The surface this antibody Fv covered on hydrogenase maturation factor HypA was made of an arginine-bearing helix, the loop after it, and a strand leading toward the C-terminus. Everything said here about structures and binding came from computational prediction, with nothing measured.

Target: MHEVGLAEDLIAAALRRSAGRRVVRAKVHVGTRHRVDQASMEQAFAMVAQGTDLEGAALEMVVVPATSTCRACGTRIQAPDLVMSCTGCGGLDLTLSGGDELMLESIELAPSAQSRAS

Starting Fv: VH: QVQLQQSGPGLVKPSQTLSLTCGISGDSVSSSTSVWNWLRQSPSRGLEWLGRTYYRSSWSNDYAVSMKSRITINPDTSRNQFSLQLNSVTPEDTAVYYCARDDLENGGPPDQLADVWGRGTLVTVSS VL: QSVLTQPPSASGTPGQRVTISCSGSSSNIGSGGVNWYQQVPGKPPKLLIYYNDKRPSGVSDRFSGSKSGTSASLAISGLQSEDEADYYCEALDFRILDDVFGGGTKLTVL

The predicted pose of the binder on its target:
């Protein structure tokens, strides 16, 4: 599944960063052009994380919209998908930017055993 | 405060093994939160990450894909140091070699590389 | 031969704003955070910007970073003579799981 491949990439990066420490939370950015919803991504993440230092980690997902800019009138349109025409002038000459993000922003590590006091 | 002291020969002949050592003061090589890195820097390739070692419940190593057939990084807990061995060197391995510590994992940025660096050791590979 | 592409040099006069670009691919800059390092000659690199636009403690707010698509930019405002150094971008490449670096930009303050 598409979501599983995205989760694999994010989890590989997170495991590289955690350096053998258990992860309790990961914050990621996912562009709308990947065409995934939060529930599907959370399920794929949990499935791929099984048996790794990310098992049971909470996923915080920031959804990043794409922007269409009309070259005729300069109108900018933020939408989950490519728009077909300018809402300002009706023109068809639009350029698309953003919305393709797949990014690990941060991880939170479980407290070190050495930090616990008796 | 943590300090890193590098040592090793500055001249190595082609096909031989490059060996460097990084001594640690102010931290332990077996710290459960530290990661110990080797990097190098040359005019032709710029800065390159070579690999790392760290201890959690056991020792782990990660090596750059391009280097993993030739590289070994070993911790030495009795001397509180870690070493780099790079086999079968060529003149393209001529570089300034750095050791570095990363200890910014608790809520910190996931991509931050090394907060403490050694001074660097120029290693020239020449016949 | 660096994985990330930077201009080899940049220059400006004191007080000006200078930008240094860094180009990568979807598997590195496009998918992860970008770090910037300052290296004064004879010294090891020092972290300047992490995760695209964040500054560590002790780094002046004259330094800022940004990212768009597979490109990143370091901006230095109010240029000072001590800013003369080499600047490197770095990102994690998700396909090979290695940190990759730009070739460096030598900044000259005129």
């Amino acid at each position: 599944m598409h979501e599983v491949g995205l989760a694999e990439d994010l989890i590989a990066a997170a495991l590289r960063r955690s350096a053998g420490r258990r992860v309790v939370r990961a914050k990621v950015h996912v562009g709308t052009r990947h065409r995934v919803d939060q529930a599907s991504m959370e399920q794929a993440f949990a499935m791929v994380a099984q048996g790794t230092d990310l098992e049971g980690a909470a996923l915080e997902m920031v959804v990043v919209p794409a922007t269409s800019t009309c070259r005729a009138c300069g109108t900018r349109i933020q939408a989950p998908d490519l728009v077909m025409s300018c809402t300002g002038c009706g023109g068809l000459d639009l350029t698309l930017s953003g919305g393709d993000e797949l990014m690990l922003e941060s991880i939170e590590l479980a407290p070190s055993a050495q930090s616990r006091a008796s | 405060q943590v300090q890193l002291q590098q040592s090793g020969p500055g001249l190595v002949k082609p096909s031989q093994t490059l060996s460097l050592t990084c001594g640690i003061s102010g931290d332990s090589v077996s710290s459960s939160t530290s990661v110990w890195n080797w990097l190098r820097q040359s005019p032709s390739r710029g800065l390159e990450w070579l690999g790392r070692t760290y201890y959690r419940s056991s020792w782990s190593n990660d090596y750059a894909v391009s280097m993993k057939s030739r590289i070994t990084i070993n911790p030495d807990t009795s001397r509180n140091q870690f070493s780099l061995q790079l086999n079968s060197v060529t003149p393209e391995d001529t570089a300034v070699y750095y050791c570095a510590r990363d200890d910014l994992e608790n809520g910190g940025p996931p991509d931050q590389l090394a907060d403490v660096w050694g001074r660097g050791t120029l290693v020239t590979v020449s016949s | 031969q660096s994985v990330l592409t930077q201009p080899p040099s940049a220059s400006g006069t004191p007080g000006q704003r200078v930008t240094i670009s860094c180009s990568g691919s979807s598997s590195n800059i496009g998918s992860g955070g970008v770090n910037w390092y300052q290296q004064v000659p004879g010294k090891p690199p020092k972290l300047l910007i992490y995760y695209n636009d964040k500054r560590p403690s002790g780094v002046s707010d004259r330094f800022s970073g940004s990212k768009s698509g597979t490109s990143a930019s370091l901006a230095i405002s109010g240029l000072q003579s001590e800013d003369e150094a080499d600047y490197y971008c770095e990102a994690l490449d998700f396909r090979i799981l290695d940190d990759v670096f730009g070739g460096g930009t030598k900044l000259t303050v005129l």

Binder residues carry H: or L: for the heavy or light chain, and unprefixed residues are the target's. Numbering is sequential along each chain.

At the start, R16 was surrounded by H:W49, H:R52 and L:L92 and formed a salt bridge with L:D99, while H:D111 paired with R17. CDR-L3 lay against the helix, CDR-H2 covered A19 to R21, and L:Y51 rested on the strand.

Round 1 tried H:P110V and H:Q112S in CDR-H3. The proline had packed against R17 and hydrogen-bonded to it through its backbone, while the glutamine only grazed it. With these substitutions, predicted binding stayed about level, and the parent sequence, meaning the best so far, was kept. The valine made a backbone hydrogen bond with I107 and leaned on I107 and L109, and the L:L97 backbone gained a bond to R16. Apparently one set of contacts replaced another of similar worth.

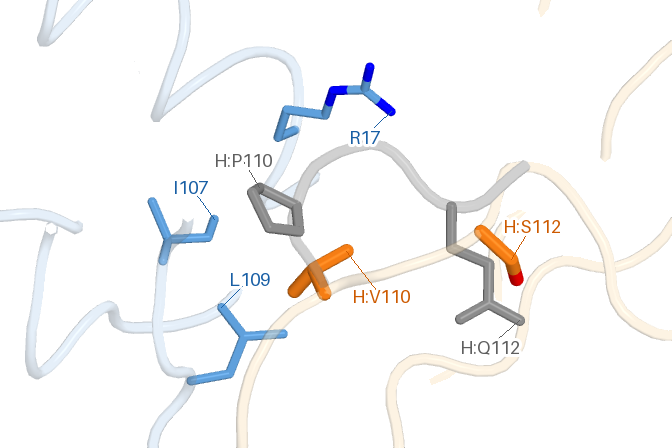
H:P110V and H:Q112S near R17, I107 and L109, with the old binder overlaid on the new pose, old side chains gray, new ones orange and target residues blue. Only one of the repeated predictions is pictured each time, with dashes for its possible hydrogen bonds; some don't hold up in repeat predictions, and the text doesn't count them.

Round 2 paired H:G108I with L:S31G. The CDR-H3 glycine had brushed I107, and the CDR-L1 serine had brushed L102 to L104. Binding was predicted to improve, and both substitutions entered the parent sequence. L:G31 formed a backbone-to-backbone hydrogen bond with L104, whereas the isoleucine found no steady contact. Glycine's small size and flexibility may have let the loop approach the strand, though neither change was tested alone.

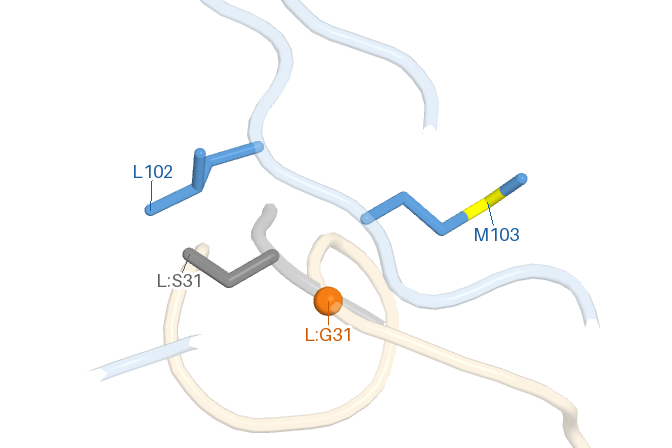
L:S31G beside L102 and M103.

Round 3 combined H:N106S with L:G31A. The asparagine, bonded to R21 in the starting design, by now had no stable partner, and the glycine held its bond to L104. Given this pair, modelled binding dropped. The serine stayed unengaged, the alanine merely skimmed the strand, and packing was lost between H:R52 and A19 and between L:F94 and D9. Even a methyl group may have hindered the close backbone approach.

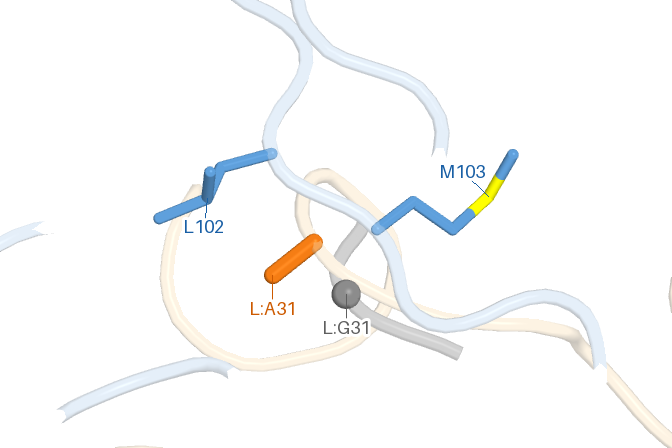
L:G31A beside L102 and M103.

Round 4 brought H:R56K and L:G31E. The CDR-H2 arginine had hydrogen-bonded to the A19 backbone and lain across G20 and R21, while the glycine bonded to L104. This amounted to a large downgrade in predicted binding. No reliable pose emerged, so there were no new contacts to read. Lysine lacks arginine's flat, multi-donor head and glutamate could have crowded the strand, but both explanations were conjecture.

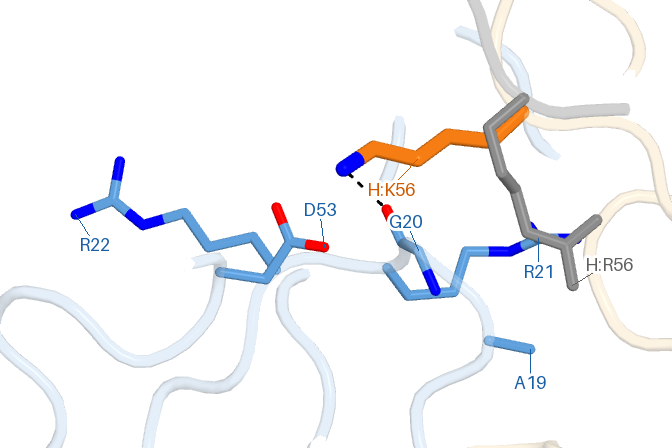
H:R56K with A19, G20, R21, R22 and D53.

Round 5 made L:G30A and L:D99I. The glycine had lightly touched L102 and M103, and the CDR-L3 aspartate had supplied the salt bridge to R16. After these changes, expected affinity decreased sharply. The Fv could not be placed with confidence. Removing the countercharge from an arginine that already sat near the positive H:R52 was a plausible cause, although the alanine could have contributed.

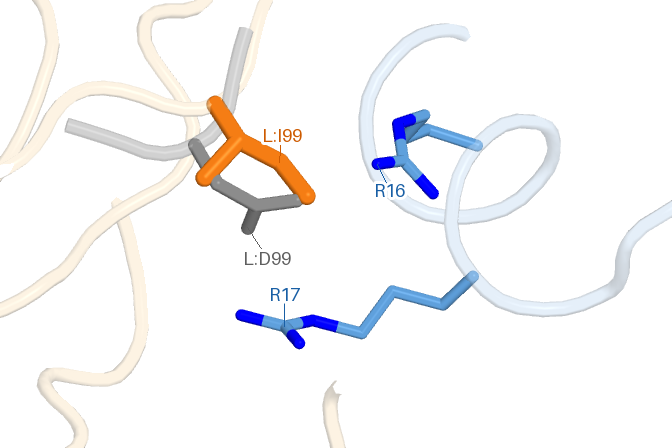
L:D99I with R16 and R17.

Round 6 introduced H:N106P and H:G107S, at two CDR-H3 positions without lasting target contacts. With both made, computed binding went down. The proline just reached L109 and the serine just reached I107, while H:P110 lost the packing it had on I107 in the parent sequence. Adding a proline and removing a glycine may have stiffened the loop in a less suitable shape.

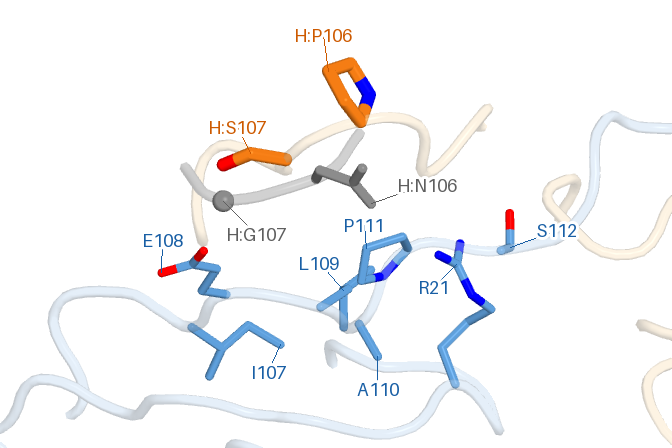
H:N106P and H:G107S near R21 and the stretch from I107 to S112.

Round 7 tested H:P110E with L:F94I. The proline had rested on I107, and the CDR-L3 phenylalanine on D9 and A13. The prediction left binding essentially untouched, so the parent sequence stood. The glutamate only grazed R17 and I107, and the isoleucine kept A13 but not D9. A new backbone hydrogen bond between H:G107 and L109 may have offset those losses.

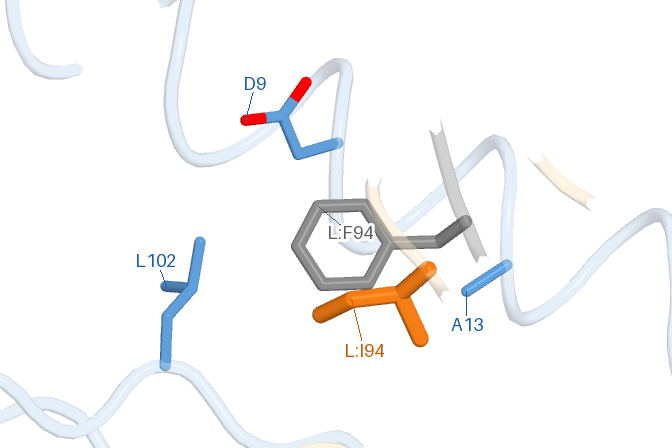
L:F94I with D9, A13 and L102.

Round 8 substituted H:T33Q and H:R56T. The CDR-H1 threonine had been in glancing contact with R21 and S112, and the arginine had held the A19 to R21 loop. Predicted binding, given these two, fell. The glutamine remained marginal, and H:T56 kept the packing on G20 and R21 without the bond to A19. The pose shifted: H:S32 and H:L104 engaged R21, H:L104 left L109, and L:G31 lost its strand bond. The long arginine had probably helped set the Fv's position.

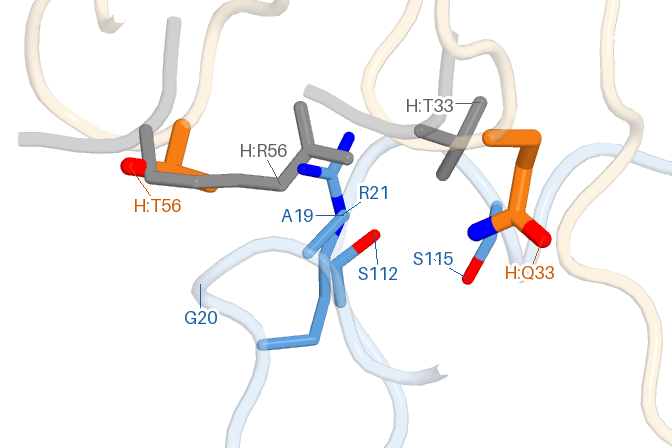
H:R56T and H:T33Q near A19, G20, R21, S112 and S115.

Round 9 applied L:Y51D and L:L92G. The CDR-L2 tyrosine had packed against E105 and bonded to the backbone of L104 and E105, while the leucine touched A13, R16 and R17. In the model, this was a downgrade to binding. The aspartate hardly reached E105, the glycine made no steady contact, and H:R52 and L:L97 lost packing on the helix. Likely costs were the missing bulk and an acid placed next to a glutamate.

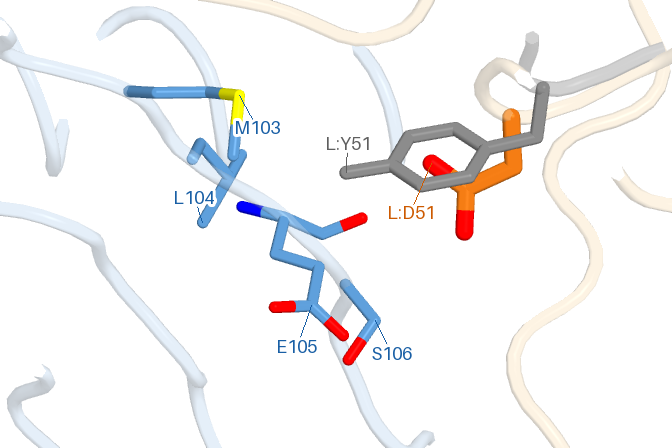
L:Y51D beside M103, L104, E105 and S106.

Round 10 joined H:L104I to L:F94S. The CDR-H3 leucine had sat against L109, and the phenylalanine against D9 and A13. Affinity was predicted to decrease. The isoleucine took up R21 through packing and a backbone hydrogen bond, the serine scarcely met A13, and H:R52 came off A19. Since isoleucine at L:94 had been tolerated in round 7, hydrophobic cover for A13 seemed to matter, though both rounds carried a second change.

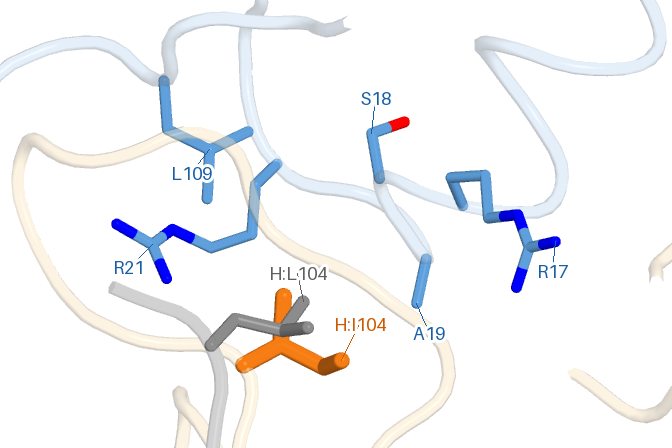
H:L104I among R17, S18, A19, R21 and L109.

Round 11 put L:G31A together with L:L92D. The glycine had bonded to L104, and the leucine had covered A13, R16 and R17. With this pair made, predicted binding went down. The aspartate formed a salt bridge with R16, but H:W49 lost its packing there and the alanine again lacked the strand bond. The extra charge pair apparently could not repay those losses.

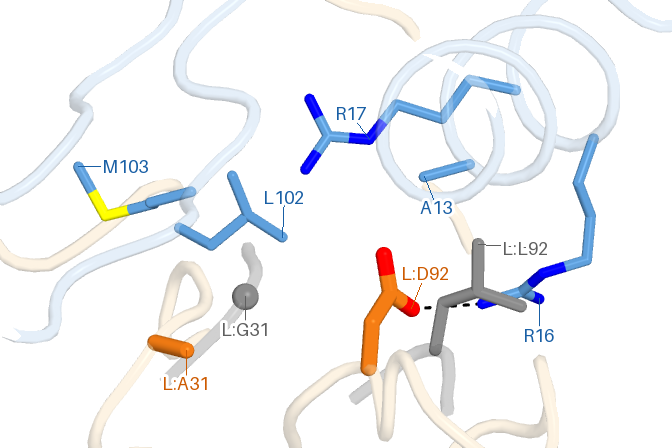
L:G31A and L:L92D with A13, R16, R17, L102 and M103.

Round 12 tried H:S32D and H:G107T. In the parent sequence the CDR-H1 serine only brushed R21 and S112, and the glycine had no regular partner. Modelled binding was improved, and both were carried forward. The aspartate hydrogen-bonded to S112 and the backbone of A113 and Q114, and packed against Q114. The threonine paired backbone to backbone with L109 and leaned on it. H:I108 also reached E108, although H:P110 left I107. A carboxylate suits the exposed amides at the start of a helix and threonine suits an extended strand, so either substitution or both could have helped.

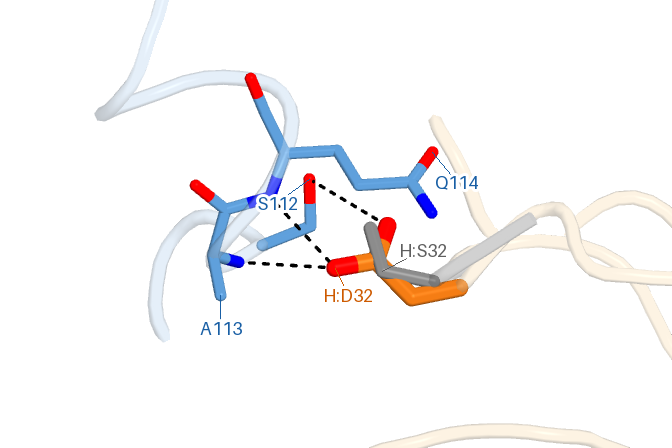
H:S32D beside S112, A113 and Q114.

Round 13 combined H:P109L with L:D98E. The proline had packed against L109, and the aspartate had been at the fringe of R16. Given these, computed binding rose, and the pair joined the parent sequence. The leucine made a backbone hydrogen bond with I107 and nestled against I107 and L109, while the glutamate stayed peripheral. H:P110 gained S106, though H:D111 gave up its salt bridge to R17. Proline has no amide hydrogen to donate, so replacing it plausibly extended the pairing along the strand, but its share was not isolated.

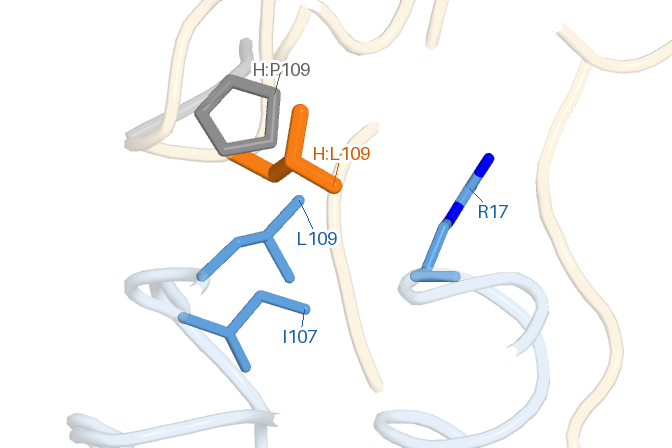
H:P109L with R17, I107 and L109.

Round 14 made H:I108V and L:L92F. The isoleucine had lain on E108, and the leucine on R16 and R17. The pair counted as a predicted downgrade. Valine kept E108 and phenylalanine added A13, yet H:T107 stopped packing on L109, L:G31 lost its bond and L:F94 left D9. The larger ring may have nudged the Fv away from the strand.

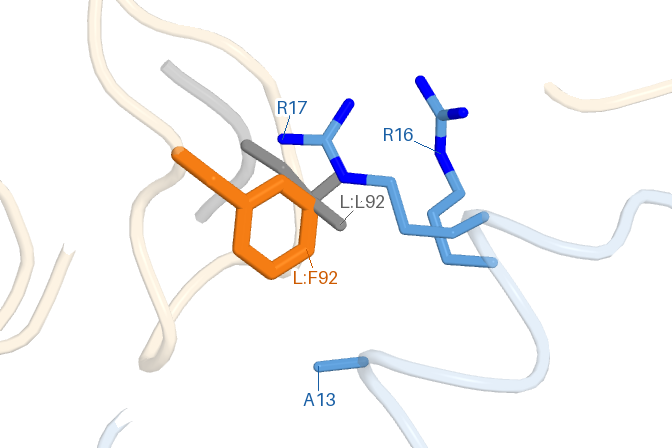
L:L92F against A13, R16 and R17.

Round 15 introduced L:G30V and L:L97F. The glycine had skimmed L102 and M103, and the CDR-L3 leucine had touched A12 while its backbone bonded to R16. With them in place, expected affinity decreased. The phenylalanine kept that bond and spread over A12, A13 and R16, while the valine found no steady partner. L:F94 moved from D9 to M103 and L104, L:L92 came off R16, and the L:G31 bond disappeared. Added bulk seemed again to have displaced useful neighbours.

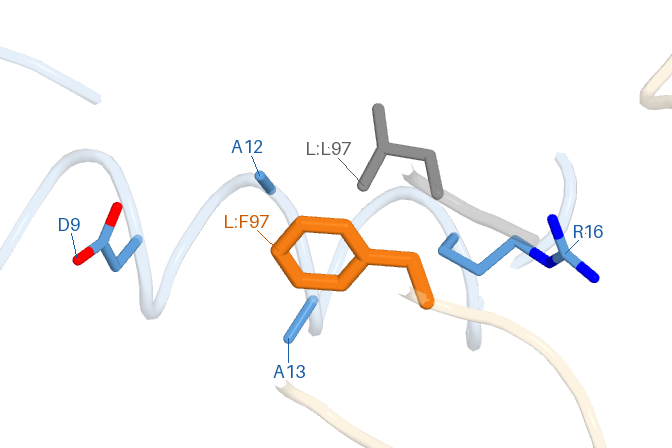
L:L97F with D9, A12, A13 and R16.

Round 16 paired H:D32P with H:L109S. The aspartate had bonded to S112, A113 and Q114, and the leucine had paired with I107 and packed against I107 and L109. With both replaced, predicted binding went far down. The proline only grazed R21, the serine's backbone bonded to R17 instead of the strand, and H:T107 and H:P110 lost their strand packing. Two anchors had probably been weakened at once.

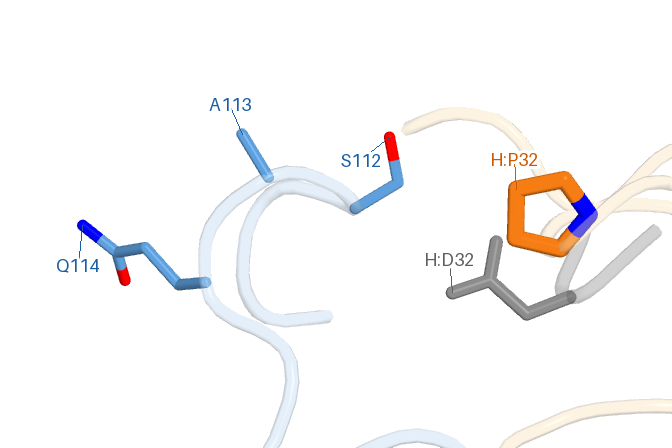
H:D32P beside S112, A113 and Q114.

The best design was the parent sequence left by round 13, which was predicted to bind far better than the start. It carried H:S32D, H:G107T, H:G108I, H:P109L, L:S31G and L:D98E.

Final Fv: VH: QVQLQQSGPGLVKPSQTLSLTCGISGDSVSSDTSVWNWLRQSPSRGLEWLGRTYYRSSWSNDYAVSMKSRITINPDTSRNQFSLQLNSVTPEDTAVYYCARDDLENTILPDQLADVWGRGTLVTVSS VL: QSVLTQPPSASGTPGQRVTISCSGSSSNIGGGGVNWYQQVPGKPPKLLIYYNDKRPSGVSDRFSGSKSGTSASLAISGLQSEDEADYYCEALDFRILEDVFGGGTKLTVL

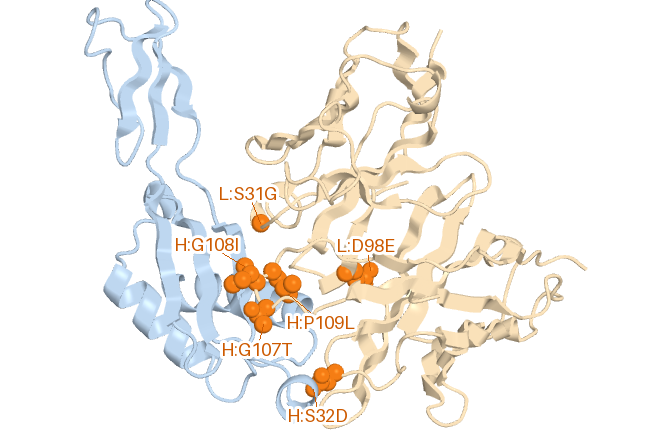
The final complex, with the target pale blue, the binder pale orange and side chains that differ from the start as orange spheres.

Overall, the predictions favored backbone pairing with the target's strand, and every accepted round added such a bond: L:G31 with L104, H:T107 with L109, and H:L109 with I107. That pointed to glycine at L:31, a strand-friendly threonine at H:107 and a hydrophobic residue with a free backbone amide at H:109. Beyond the strand, they favored a short acceptor such as aspartate at H:32, facing S112 to Q114.

On the helix, the preferred designs enclosed R16 with H:W49, H:R52, a medium-sized aliphatic residue at L:92 and an acid at L:99. They kept hydrophobic side chains at L:94 and L:97, arginine at H:56 for the A19 loop and tyrosine at L:51 over E105. H:110 looked tolerant, and the salt bridge to R17 dispensable.

Because substitutions came in pairs, these single-position preferences remained inferences. Within that limit, the predictions argued against adding a side chain at L:31, stripping packing or charge from around R16, and enlarging CDR-L3 residues to gain helix contacts at the expense of hydrogen bonds to the strand.